User: The target is RNase P subunit RPR2 from Halobacteria, possibly one domain of it: MVRHDTATCPDCDSLLWFGTKSEGNGWAVYYECTACGFERRAGRIAMADVDDRDAVWERAEGMGEQF

The starting nanobody is: EVQLVESGGGLVQPGGSLRLSCAASGRTSFLLLMAWFRQAPGQEREFVAGILLPSGSTLYADSVRGRFTNSRDNSKNTLYLQMNSLRAEDTAVYYCAAALDYIPSKYFRPEKYDYWGQGTLVTVSS

Predicted starting complex, target first:
């Protein structure tokens, strides 16, 4: 599992933080740099694939490996 | 549907303490963020303190850092705000809020919260 504190912003090398936004029957996951405004869609989590907030969080955090 | 019920407000002298509670019920399993906001007369609602439910990480407005502590009970369905060293400028209606989403750059914005309590009045007066 990749922790979000290993994902760094390509523009300023600060840590990226993930967020979620409701999208249909699930969530879009975004990684953003609060220092410089960088933001990239990392993926989507379907509600049917997760049981609770902990599963949502774990999936979203894992998407940080792509940065 | 989620219901939030605040309690614990009242009248207190400067330098005093209060503990606010927010009980959450209903479909709470996907809530990601719970927070306290406050609104003084003639002012906009402002973020006070929040907690990310999966990690337990806490967030504070600069004006309350070091004086207020967010916490939750073992069930994670009740949010507490311990307010110490209260000042007259802390006088406001305090609202509990909850969100299904978390946006790191916008968590302090009231429009990002899906559910709201009725508010509890805190008055700090000598």
């Amino acid at each position: 599992m990749v922790r979000h504190d290993t994902a760094t912003c390509p523009d300023c090398d600060s840590l990226l933080w993930f967020g979620t936004k409701s999208e249909g029957n699930g969530w879009a996951v975004y990684y953003e740099c609060t220092a410089c405004g960088f933001e990239r869609r990392a993926g989507r989590i379907a509600m049917a694939d997760v049981d609770d907030r902990d599963a949502v969080w774990e999936r979203a955090e894992g998407m940080g490996e792509q940065f | 549907e989620v219901q939030l019920v605040e309690s614990g407000g009242g009248l207190v002298q400067p330098g005093g303490s209060l503990r606010l509670s927010c009980a959450a019920s209903g479909r709470t399993s996907f809530l990601l963020l719970m927070a306290w906001f406050r609104q003084a007369p003639g002012q906009e609602r402002e973020f006070v303190a929040g907690i990310l439910l999966p990690s337990g990480s806490t967030l504070y407005a600069d004006s309350v850092r070091g004086r207020f502590t967010n916490s939750r009970d073992n069930s994670k369905n009740t949010l507490y705000l311990q307010m110490n060293s209260l000042r007259a400028e802390d006088t406001a209606v305090y609202y509990c809020a909850a969100a299904l989403d978390y946006i790191p750059s916008k968590y302090f914005r009231p429009e990002k919260y899906d559910y709201w309590g009725q508010g509890t009045l805190v008055t700090v007066s000598s």

How does it sit?

Advisor: Numbering sequentially along each chain, CDR1 sets Phe30 among the target's Trp27, Met47, Val50, Asp51, Asp52 and Val56, and hydrogen-bonds through its backbone to the target's Arg53. CDR2 rests on the target's helical Arg53 and Trp57, while CDR3 follows the target strand from Trp17 to Ser22 and reaches its Glu32. These structures and binding effects, however plausible, are all computed rather than measured.

User: What happens with isoleucine in place of both Ser55 in CDR2 and Leu100 in CDR3?

Advisor: The design scores above the start and becomes the baseline. Ser55 only grazes the target's Trp57, whereas the greasier Ile55 packs against it and Met1. Position 100 goes from brushing the target's Thr20 and Trp27 to a backbone hydrogen bond with Trp27. Either mutation could be responsible.

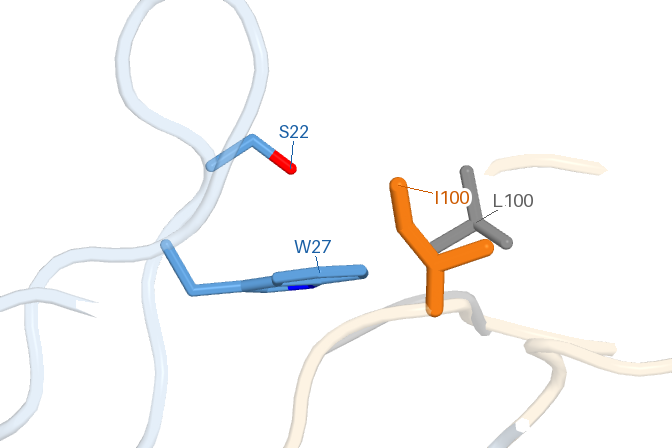
Isoleucine in place of Leu100, with the old side chain gray, the new one orange, and the target's Ser22 and Trp27 blue. Here and below, any dashes link polar atoms that lie close in one sampled model; only those that persist from model to model count as bonds in the text.

User: Methionine in place of Phe30?

Advisor: It scores below the baseline. Methionine keeps the target's Val50, Asp51 and Asp52 but loses Trp27, Met47 and Val56, suggesting that a broad ring fills this hydrophobic site better.

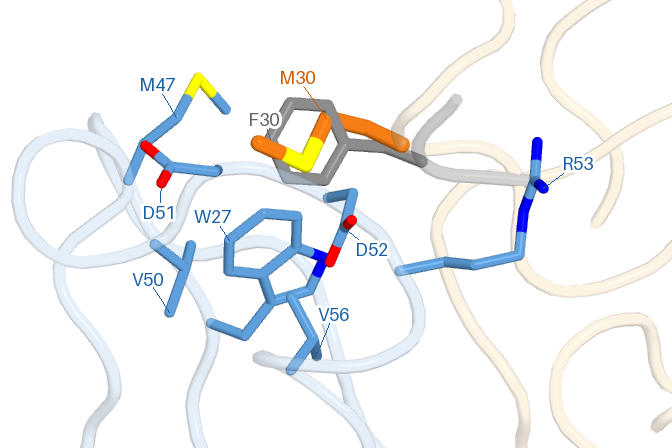
Methionine in place of Phe30, among the target's Trp27, Met47, Val50 and Val56.

User: In CDR3, asparagine in place of Asp101 and arginine in place of Ser105?

Advisor: The pair scores below the baseline. Asn101 still hydrogen-bonds to the target's Ser22 but loses Asp101's contacts with Thr20 and Trp27. Arg105 trades serine's hydrogen bonds to the target's Glu32 for a salt bridge. This design cannot separate the two effects.

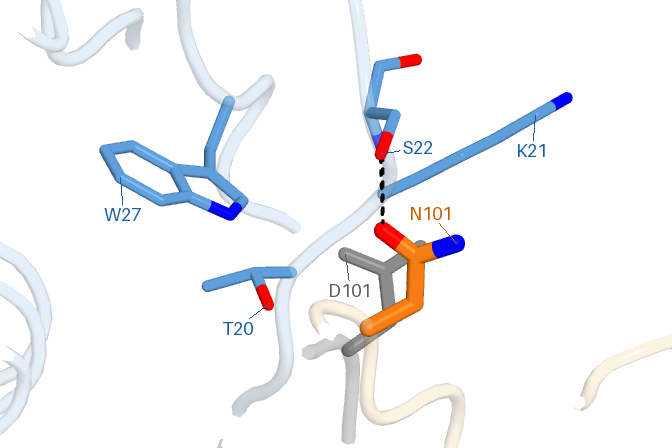
Asparagine in place of Asp101, beside the target's Thr20, Lys21, Ser22 and Trp27.

User: Glycine in place of Ser57, in CDR2?

Advisor: It scores about level, so serine stays. Serine only skims the target's Met1 and glycine makes no lasting contact, so little seems to be at stake.

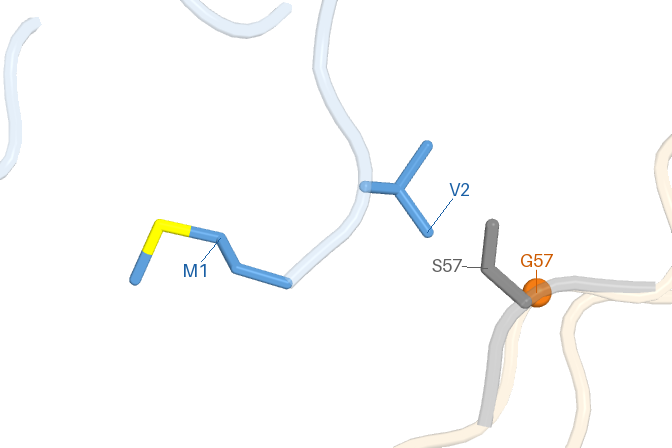
Glycine in place of Ser57, with the target's Met1 and Val2.

User: Tyrosine in place of Leu31, in CDR1?

Advisor: That scores below the baseline. The backbone hydrogen bond to the target's Arg53 survives, but neighboring Phe30 loses the target's Val50. The bulky ring may disturb how the loop sits.

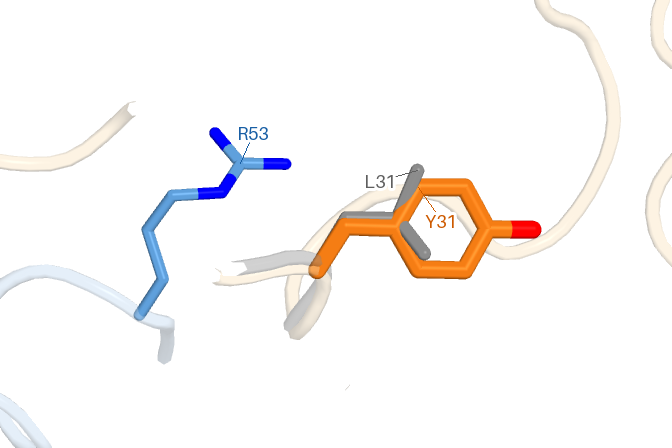
Tyrosine in place of Leu31, near the target's Arg53.

User: Glutamate in place of Ile103, in CDR3?

Advisor: This design scores above the baseline and replaces it. Isoleucine only brushes the target's Thr20 and Glu32, while glutamate packs against its Lys21, where a negative charge is plausibly welcome. That apparently outweighs the like charges now brought together, Glu103 near the target's Glu32 and the binder's Lys106 near Lys21.

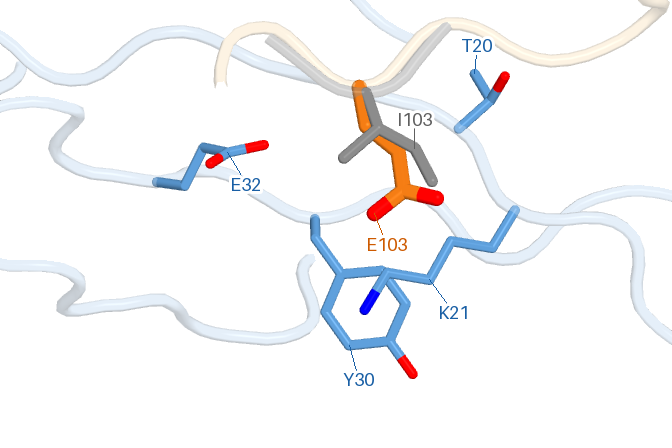
Glutamate in place of Ile103, with the target's Thr20, Lys21 and Glu32.

User: Asparagine in place of Ser29, in CDR1, and lysine in place of Tyr102, in CDR3?

Advisor: Together they score far below the baseline, with no reliable placement on the target. Ser29 normally pairs backbones with the target's Arg53, and Tyr102 does so with Thr20 while packing on Trp57. Losing that aromatic packing could be costly, but neither mutation is tested alone.

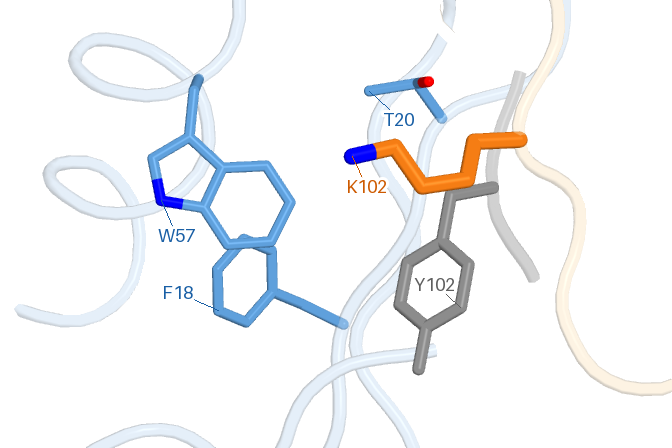
Lysine in place of Tyr102, with the target's Phe18, Thr20 and Trp57.

User: Phenylalanine in place of Pro104, in CDR3?

Advisor: It scores below the baseline. Proline packs on the target's Trp17, Phe18 and Glu32. Phenylalanine gains Met1 and Thr34 but gives up Phe18, and the binder's Ser105 loses its hydrogen bond to Glu32. Proline's compact, rigid ring probably suits this loop better.

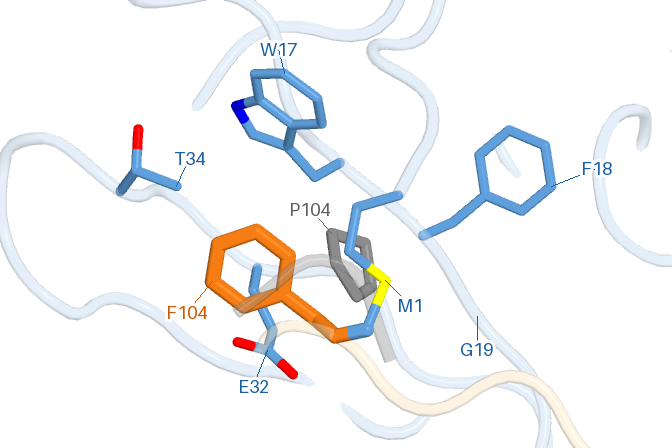
Phenylalanine in place of Pro104, near the target's Trp17, Phe18, Glu32 and Thr34.

User: Leucine in place of Asp101?

Advisor: The result scores below the baseline. Leucine still lies against the target's Thr20, Lys21 and Ser22, but the hydrogen bonds to Ser22 and Trp27 disappear, suggesting a need for a polar side chain. The binder also gains packing on the target's Val2, while Tyr102 and Ser105 lose contacts with the target's Trp57 and Glu32.

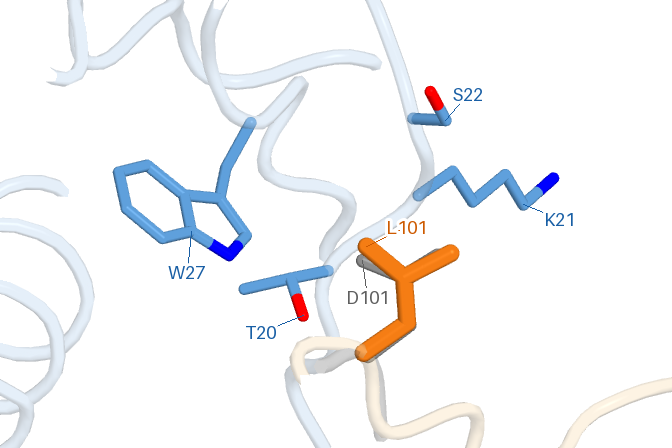
Leucine in place of Asp101, beside the target's Thr20, Lys21, Ser22 and Trp27.

User: Aspartate in place of Pro54, in CDR2, and isoleucine in place of Pro104?

Advisor: This design scores far below the baseline, and its position is uncertain. Pro54 ordinarily rests on the target's Arg53 and Trp57, and Pro104 on its Trp17, Phe18 and Glu32. Removing both may loosen two loops, though each mutation's share is unknown.

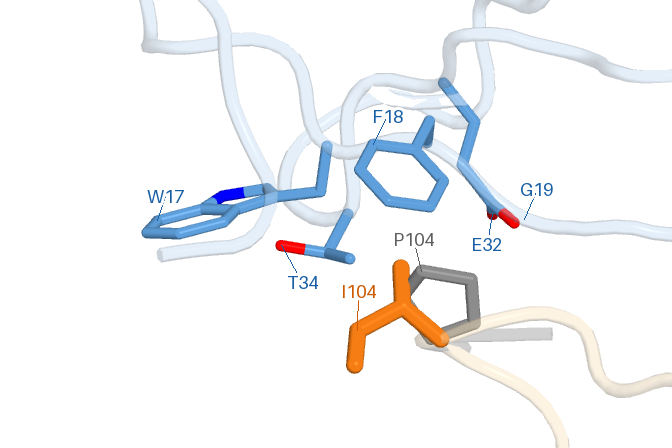
Isoleucine in place of Pro104, overlaid on the earlier design's pose, with the target's Trp17, Phe18 and Glu32.

User: Lysine in place of Phe30?

Advisor: Lysine scores far below the baseline and yields no trustworthy pose. Although the target's Asp51 and Asp52 are nearby, a charged chain probably cannot replace the ring's packing against Trp27, Met47 and Val56.

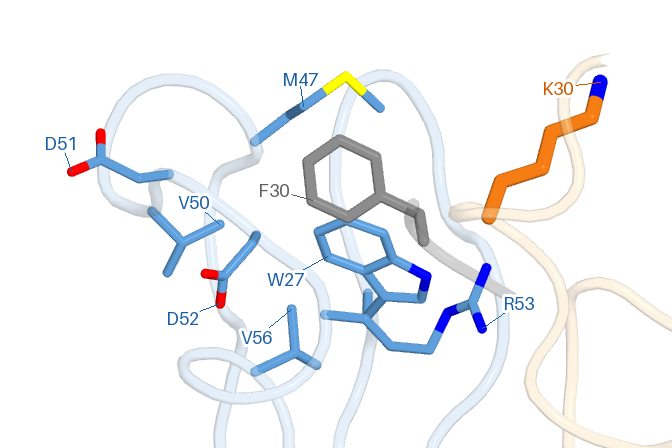
Lysine in place of Phe30, with the target's Trp27, Met47, Asp51, Asp52 and Val56.

User: Isoleucine in place of Leu31?

Advisor: The two score about the same, and leucine stays. Both hydrogen-bond to the target's Arg53 through the backbone, which a similarly sized side chain seems to leave undisturbed.

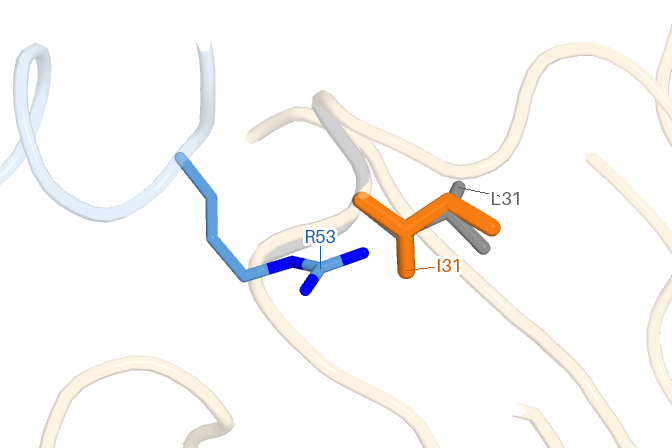
Isoleucine in place of Leu31, near the target's Arg53.

User: Asparagine in place of Asp101, on its own?

Advisor: It scores above the baseline and is carried forward. Asparagine gives up aspartate's hydrogen bonds to the target's Trp27 and Ser22 backbone, keeps one to Ser22, and adds bonds to Thr20 and the Lys21 backbone. An amide both donates and accepts, which may suit this strand. That casts suspicion on Arg105 in the earlier pair, although that design also lacks Glu103.

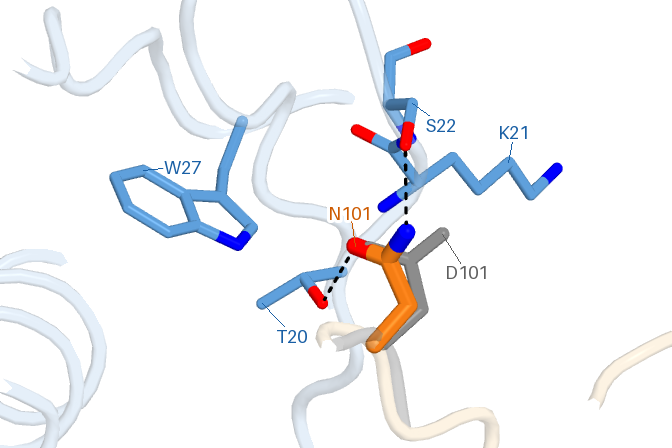
Asparagine in place of Asp101, with the target's Thr20, Lys21, Ser22 and Trp27.

User: Lysine in place of Tyr107, in CDR3?

Advisor: The mutation scores below the baseline. Neither residue touches the target consistently, and the binder's Ser105 even gains a backbone hydrogen bond to the target's Glu32, so the contacts leave this unexplained.

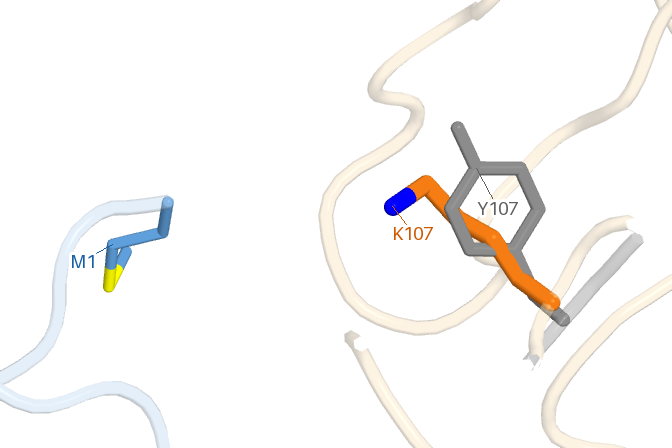
Lysine in place of Tyr107, with the target's Met1.

User: Lysine in place of Leu31 and histidine in place of Asn101?

Advisor: The combination scores far below the baseline, without a dependable pose. Lysine puts a positive charge where Leu31 bonds to the target's Arg53, and histidine may fit poorly into asparagine's hydrogen bonds with the target's Thr20 to Ser22. Either could be the cause.

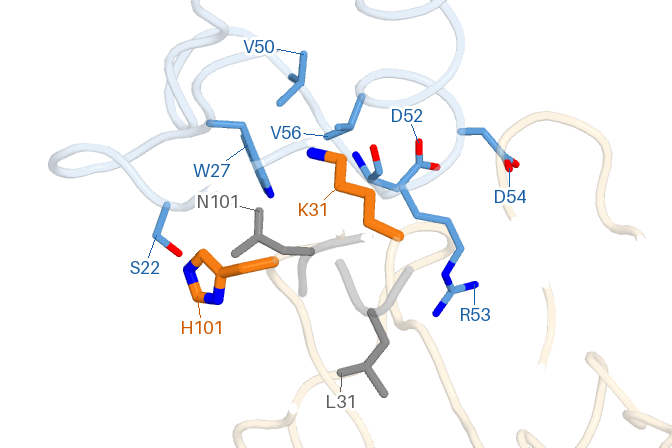
Lysine in place of Leu31 and histidine in place of Asn101, overlaid on the earlier design's pose, with the target's Ser22, Trp27 and Arg53.

User: Aspartate in place of Asn101 and leucine in place of Glu103?

Advisor: This scores far below the baseline. Aspartate bonds to the target's Ser22 but loses the hydrogen bonds to Thr20 and Lys21, and Leu103 touches the target's Gly19 instead of Lys21. Restoring aspartate only undoes a plain gain, so leucine probably adds to the drop.

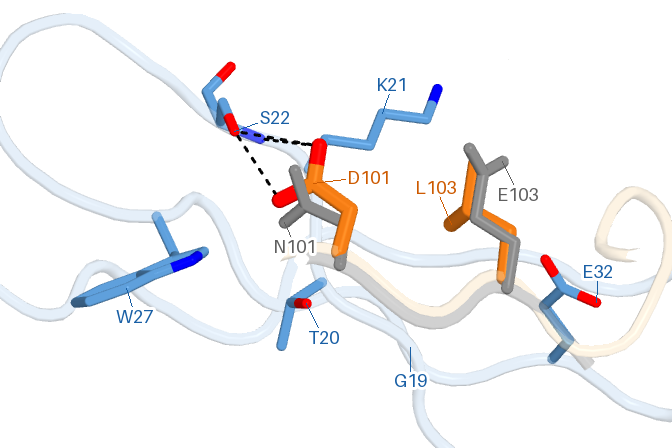
Aspartate in place of Asn101 and leucine in place of Glu103, with the target's Gly19, Thr20, Lys21 and Ser22.

User: Which design is best overall?

Advisor: The one carrying Ile55, Ile100, Asn101 and Glu103. It scores far above the start, with moderate confidence in its predicted interface: EVQLVESGGGLVQPGGSLRLSCAASGRTSFLLLMAWFRQAPGQEREFVAGILLPIGSTLYADSVRGRFTNSRDNSKNTLYLQMNSLRAEDTAVYYCAAAINYEPSKYFRPEKYDYWGQGTLVTVSS

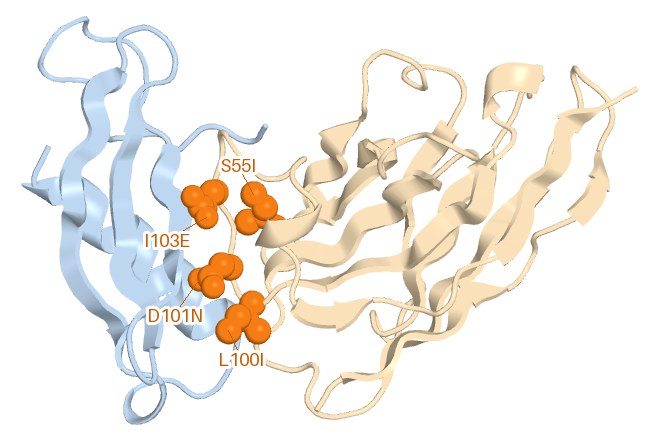
The final complex, with the target pale blue, the binder pale orange and the changed side chains as orange spheres.

User: What does this target want from a binder?

Advisor: The predictions favor an aromatic ring at binder position 30, against the target's Trp27, Met47 and Val56, and leucine or isoleucine at 31, whose backbone helps hold the target's Arg53. The target's Trp57 is covered by the binder's Leu52, Pro54, Ile55 and Tyr102, though their separate contributions are untested. Along the target strand, the preference is for a small amide at binder position 101, glutamate at 103 beside the target's Lys21, and proline at 104, with Ser105 bonding to the target's Glu32.

They disfavor methionine and especially lysine at 30, bulky rings at 31 or 104, leucine at 101 and probably 103, and lysine at 107.